The target is a NifU family protein from Actinomycetota, possibly a single domain of it.

Target sequence: MSGRRQPDIESVVSALHPFSSGLEADGYTLQVGLADGEGLCVEIVAGPEACEDCLIPKEMFTQMIVSTLDSKGLAFERVTLVYPNDRN

Starting minibinder sequence: MSSEKKIRIIIELVAAFAEAIGELKEGKIDAEEAKKIANKDALEMLKAIINDNDLDDDEKIEILNIIMEQYKEAAKEIKKIAEEKEEEDD

A model of the two together, with the target as the first chain:
Amino acid sequence: MSGRRQPDIESVVSALHPFSSGLEADGYTLQVGLADGEGLCVEIVAGPEACEDCLIPKEMFTQMIVSTLDSKGLAFERVTLVYPNDRN
Amino acid sequence: MSSEKKIRIIIELVAAFAEAIGELKEGKIDAEEAKKIANKDALEMLKAIINDNDLDDDEKIEILNIIMEQYKEAAKEIKKIAEEKEEEDD
């Protein structure tokens, strides 16, 4: 059943705040964007003093994000997590 | 579902990470392998917490953050040990 409630970026940011605040302490910024269709893109952007060893493995963080969004009724068909070293 | 469950989870994680760090100190594995072992243990615990029907959503999020913080501390310790071994090389 398609819900009438479409997740928006502000709701997703609020739901992920426990994780984003920890990332900012480590020098990373969490950015959220809607991808084509009903996908979600979560990008982790490294600041100038980012702690490279403070990022948890991508698979682990992806599952934390998906589980948290599901529990708050913000599920997406597709969630993509992008780390700073992806492609570069 | 109580404080006892959270303490048990922490103890299991700490023991698993200590085992990997011990093997790193003994030279049985390198830092990359130690991180992989810690990651696997953390991920298994995370999946168990996600599927635990006795925990409410706030409890799950709290424990997930604990798992994340414990892994970060283990990763820092692994890095520290690897750097110390390079300085004492030969």

All structures and binding outcomes here are computational predictions, and none has been measured.

## Step 1: positions 35 and 42

In the binder's second helix, Lys35 forms a salt bridge with target Asp53, and Ala42 rests against target Met60. What follows from combining p.Lys35Asp and p.Ala42Gln?

The pair is predicted to diminish binding, so the starting design remains the baseline. No reliable bound arrangement emerges. Aspartate may repel Asp53, and glutamine may crowd Met60, but their effects cannot be separated.

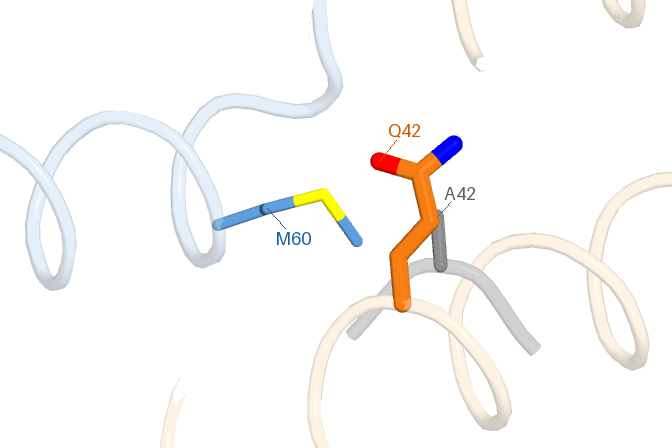
Binder p.Ala42Gln beside target Met60, with the old side chain in gray, the new one in orange and the target in blue. These views use one predicted model apiece and draw its polar contacts as dashes; only those that persist from model to model count as bonds in the text.

## Step 2: position 46

Binder Leu46, also in helix 2, touches target Met60 and Met64. How does the shorter side chain of p.Leu46Val fare?

It is predicted to be beneficial, and Val46 joins the baseline. Valine still reaches both methionines, so the contacts alone do not explain the gain. A compact hydrophobic group may let the helix settle more comfortably against them.

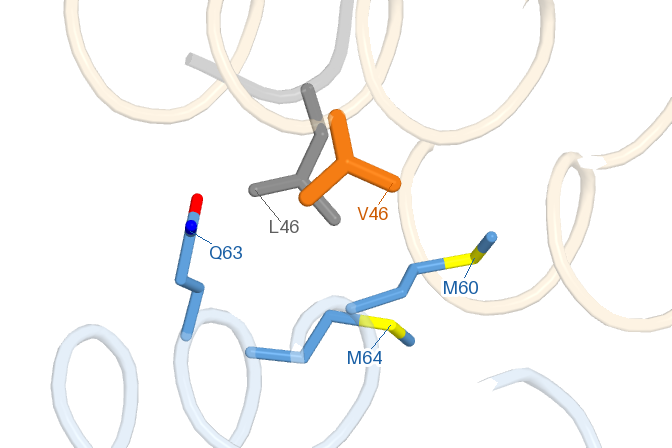
Binder p.Leu46Val with target Met60, Gln63 and Met64.

## Step 3: positions 39 and 42

Along helix 2, binder Asn39 meets Pro57 in a target loop, while Ala42 meets target Met60. What happens with p.Asn39Lys plus p.Ala42Val?

The combination is predicted to be deleterious and is dropped. The model cannot place this variant with confidence. A long, charged lysine may suit the nonpolar proline ring poorly, or branched valine may need more room than position 42 offers.

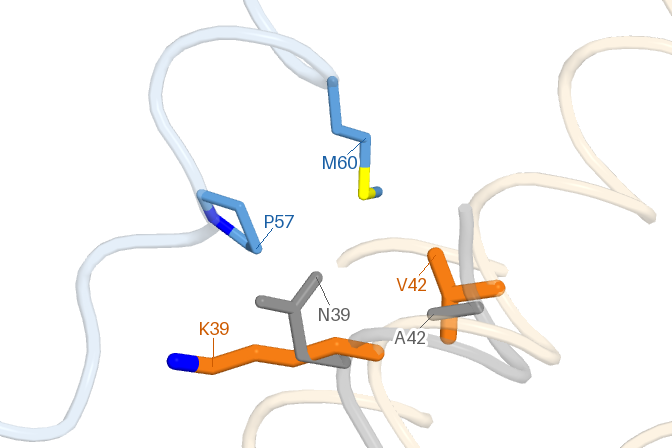
Binder p.Asn39Lys and p.Ala42Val near target Pro57 and Met60.

## Step 4: positions 42 and 43

Binder Ala42 and Leu43 both contact target Met60. What is the effect of making both aromatic with p.Ala42Phe and p.Leu43Phe?

Binding is predicted to diminish, and the baseline stands. The bound position becomes uncertain. Aromatic rings often pair well with methionine, but these neighboring rings may add more bulk than the site can hold.

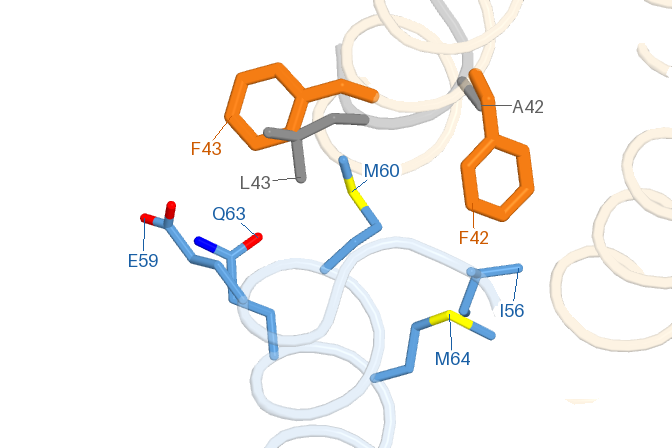
Binder p.Ala42Phe and p.Leu43Phe with target Ile56, Glu59, Met60, Gln63 and Met64.

## Step 5: position 58

Asp58, in the binder's third helix, only grazes target Lys72. Does lengthening it with p.Asp58Glu matter?

The substitution is predicted to be neutral and is not kept. Glu58 finds no lasting partner on the target, and binder Asp57 loses touch with target Ser71. Both contacts probably contribute little in this baseline.

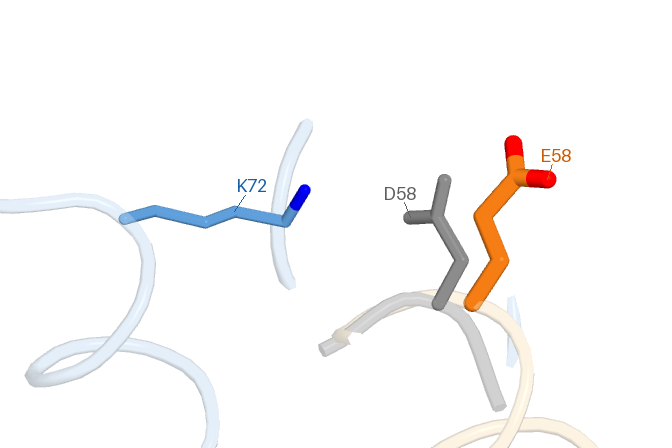
Binder p.Asp58Glu near target Lys72.

## Step 6: position 79

Binder Lys79, in helix 3, lies against target Asp53 and forms a salt bridge with it. What does removing its charge through p.Lys79Gln do?

Predicted binding stays about the same, and Lys79 is retained. Glutamine still touches Asp53 without the salt bridge, while binder Leu43 picks up target Glu59. The charge pair seems dispensable, perhaps because water competes for such interactions, though the new contact could offset a loss.

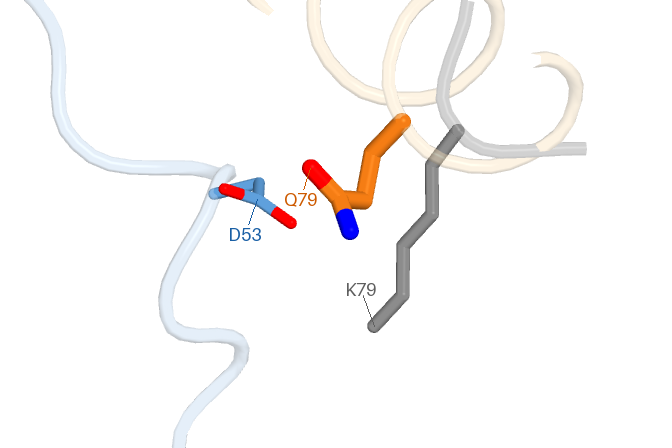
Binder p.Lys79Gln beside target Asp53.

## Step 7: position 64

From helix 3, binder Leu64 reaches target Phe19 and Met64. What comes of shortening it with p.Leu64Val?

This is predicted to be strongly deleterious, so the baseline keeps leucine. The variant has no dependable docking arrangement. Valine probably falls short of filling this hydrophobic patch, and it also favors helices less than leucine does. The same exchange that helps at position 46 thus has the opposite predicted effect here.

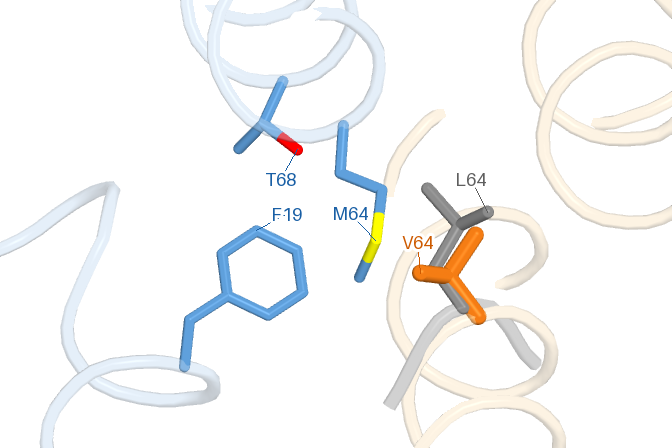
Binder p.Leu64Val, laid onto the earlier design's pose, with target Phe19, Met64 and Thr68.

## Step 8: position 39

Binder Asn39 sits against target Pro57. How does the broad ring system of p.Asn39Trp fare there?

Tryptophan is predicted to diminish binding and is set aside. No convincing complex is modelled. Although aromatic rings can stack on proline, the space beside this loop may be too tight for such a large side chain.

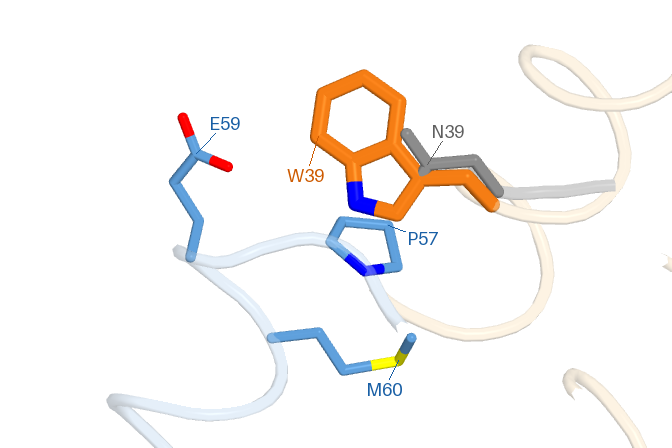
Binder p.Asn39Trp with target Pro57, Glu59 and Met60.

## Step 9: positions 39 and 64

Binder Asn39 contacts target Pro57, and binder Leu64 contacts target Phe19 and Met64. What results from p.Asn39Val together with p.Leu64Phe?

The pair is predicted to boost binding greatly, and both enter the baseline. Val39 keeps the Pro57 contact. Phe64 holds Phe19 and Met64 and extends to target Ser67, while binder Ile61 gains target Phe19.

Valine plausibly gives proline a compact nonpolar partner, and phenylalanine may fill the hydrophobic patch more completely. Neither is tested alone, so the credit belongs to the pair.

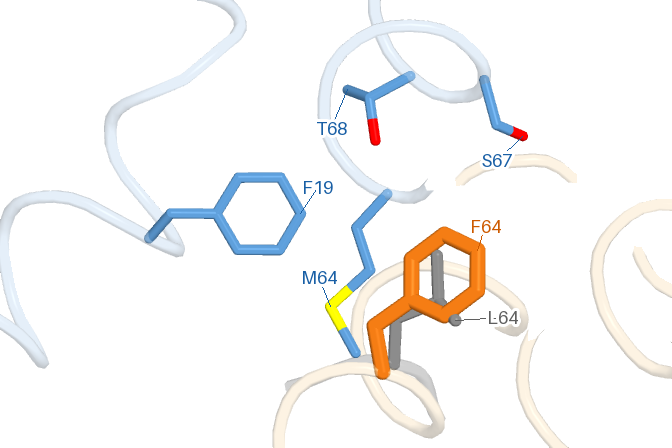
Binder p.Leu64Phe among target Phe19, Met64, Ser67 and Thr68.

## Step 10: positions 39 and 57

Binder Val39 touches target Pro57, and binder Asp57, in helix 3, touches target Ser71. What do p.Val39Phe and p.Asp57Gly do together?

They are predicted to diminish binding sharply, and neither is kept. Phe39 reaches both Pro57 and target Met60, whereas Gly57 has no stable contact. Elsewhere, binder Ile50 gains target Met64, and binder Phe64 trades target Ser67 for Ile56. Binder Ile67 loses target Met64, and binder Met68 loses target Phe19.

The larger ring may shift the binder out of register, or flexible glycine may loosen the helix. New contacts need not mean a better fit.

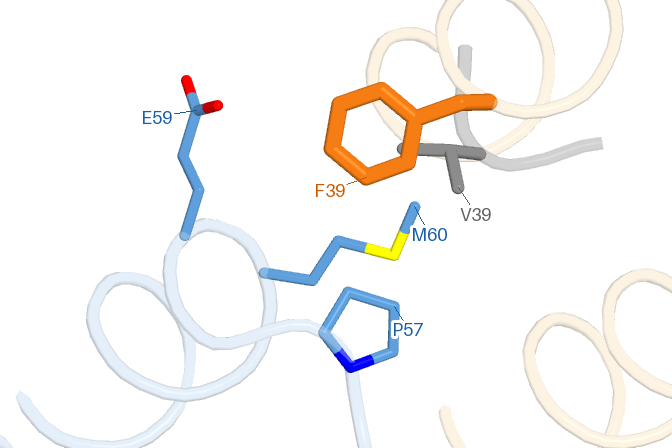
Binder p.Val39Phe with target Pro57, Glu59 and Met60.

## Step 11: positions 43 and 71

Binder Leu43 lies against target Met60, while Tyr71 in helix 3 covers target Ile56 and Pro57. What is the outcome of p.Leu43Val with p.Tyr71Glu?

A large loss of binding is predicted, leaving the baseline unchanged. The model finds no trustworthy placement. Glutamate replaces an aromatic surface with a charge beside nonpolar loop residues, which is a plausible cause, but valine's shorter reach could also contribute.

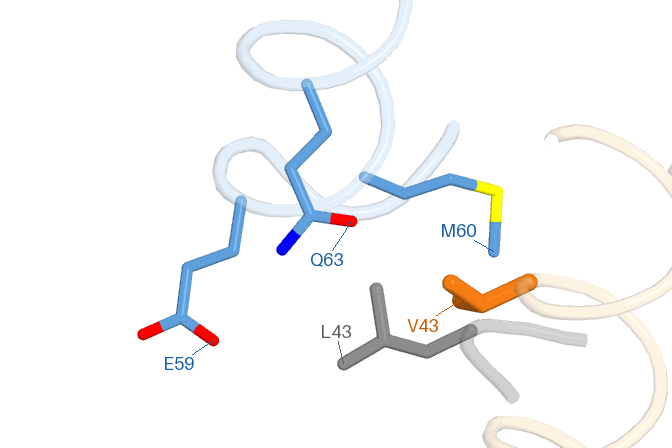
Binder p.Leu43Val near target Glu59, Met60 and Gln63.

## Step 12: positions 50 and 72

Binder Ile50, in helix 2, contacts target Gln63 and Ser67. Binder Lys72, in helix 3, forms a salt bridge with target Asp26 and touches Cys54. How do p.Ile50Met and p.Lys72Phe fare?

Together they are predicted to be strongly deleterious and are discarded. How this variant would dock is unclear. Phenylalanine cannot supply a countercharge for Asp26, and flexible methionine may fit less snugly than isoleucine. Either could account for the loss.

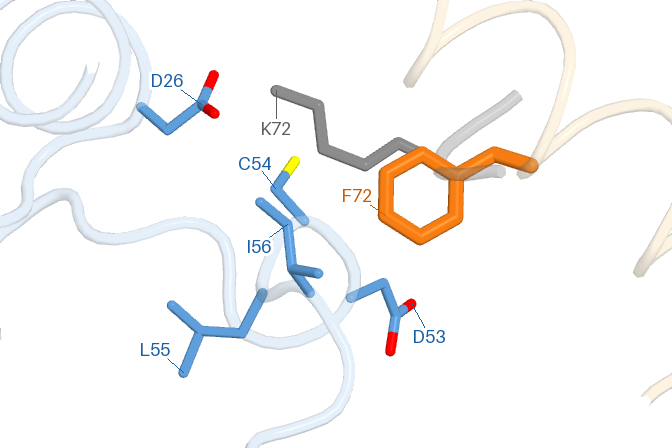
Binder p.Lys72Phe with target Asp26, Asp53, Cys54, Leu55 and Ile56.

## Step 13: positions 42 and 50

Binder Ala42 meets target Met60, and binder Ile50 meets target Gln63 and Ser67. What happens when both become leucine, through p.Ala42Leu and p.Ile50Leu?

Predicted binding falls steeply, so the baseline holds. No bound arrangement is well supported. Leucine at 42 may crowd Met60, as suspected for glutamine, valine and phenylalanine, though the altered branching at 50 may matter too.

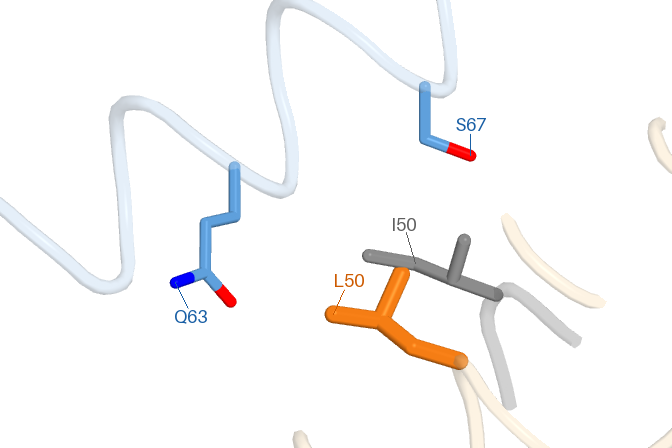
Binder p.Ile50Leu beside target Gln63 and Ser67.

## Step 14: positions 42 and 68

Binder Ala42 touches target Met60, while Met68 in helix 3 contacts target Phe19, Ile56, Phe61 and Met64. What is the effect of p.Ala42Ser with p.Met68Ile?

This pair is predicted to be beneficial, and both are carried into the baseline. Ser42 stays against Met60. Ile68 keeps Phe19, Ile56 and Met64 but gives up Phe61, and binder Tyr71 gains Met60.

Serine is probably small enough for its site, and the stiffer isoleucine may allow closer seating against the hydrophobic patch. Their separate contributions are unknown.

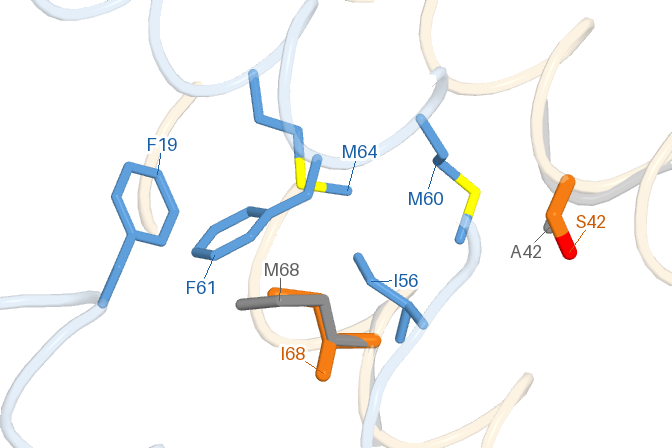
Binder p.Met68Ile and p.Ala42Ser with target Phe19, Ile56, Met60, Phe61 and Met64.

## Step 15: position 51

Binder Asn51, in helix 2, has no persistent contact with the target. Does adding a charge with p.Asn51Lys change anything?

The predicted effect is neutral, and Asn51 stays. Lysine likewise makes no regular contact, which suggests that this position lies outside the binding surface.

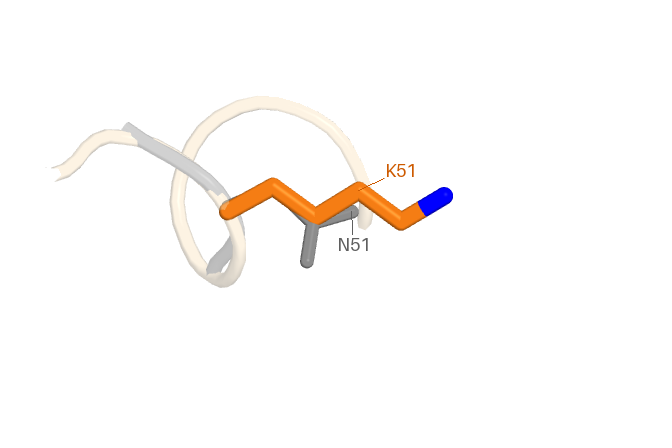
Binder p.Asn51Lys, with no target residue close enough to be drawn.

## Step 16: positions 61 and 73

In helix 3, binder Ile61 touches target Pro18, Phe19 and Thr68, while Glu73 has no consistent target partner. What follows from p.Ile61Val and p.Glu73Lys?

The pair is predicted to be neutral and is not adopted. Val61 preserves the same contacts, and Lys73 remains unengaged. The smaller branched side chain appears sufficient, and the charge reversal probably lies too far from the target to matter.

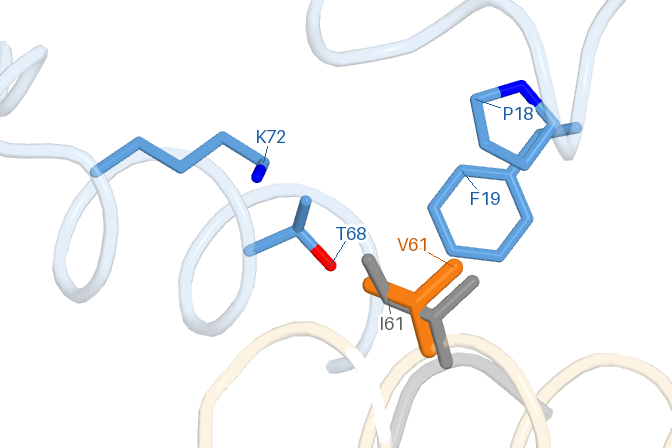
Binder p.Ile61Val with target Pro18, Phe19, Thr68 and Lys72.

## What the predictions favor

The best design overall comes from step 14. It carries p.Asn39Val, p.Ala42Ser, p.Leu46Val, p.Leu64Phe and p.Met68Ile, has a confidently modelled interface, and is predicted to bind far better than the start.

Final sequence: MSSEKKIRIIIELVAAFAEAIGELKEGKIDAEEAKKIAVKDSLEMVKAIINDNDLDDDEKIEIFNIIIEQYKEAAKEIKKIAEEKEEEDD

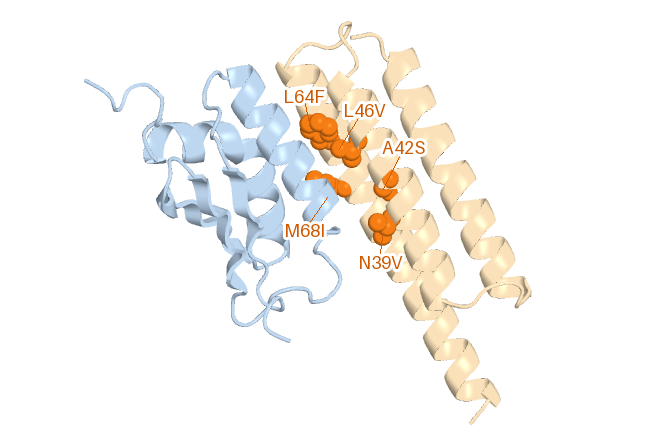
The final complex, with the target in pale blue, the binder in pale orange and side chains that differ from the start as orange spheres.

The predictions favor compact side chains where binder helix 2 crosses target Pro57, Met60 and Met64: valine at 39, serine or alanine at 42, and valine at 46. Leu43 and Ile50 complete this face. Of these choices, only Val46 is shown to help on its own.

On binder helix 3, they favor substantial hydrophobic coverage of target Phe19, Ile56 and Met64, supplied by Phe64 and Ile68. Isoleucine or valine serves at 61, and Tyr71 covers target Ile56, Pro57 and Met60. Binder Lys72 pairs with target Asp26 and seems worth retaining, whereas the charge at 79 appears optional and positions 51, 58 and 73 tolerate the changes tried.

The clearest things to avoid are tryptophan at binder position 39 and valine at 64, each predicted to be deleterious alone. Paired substitutions also caution against lysine or phenylalanine at 39, anything larger than serine at 42, replacing Leu43 or Ile50, glycine at 57, and acidic residues at 35 or 71.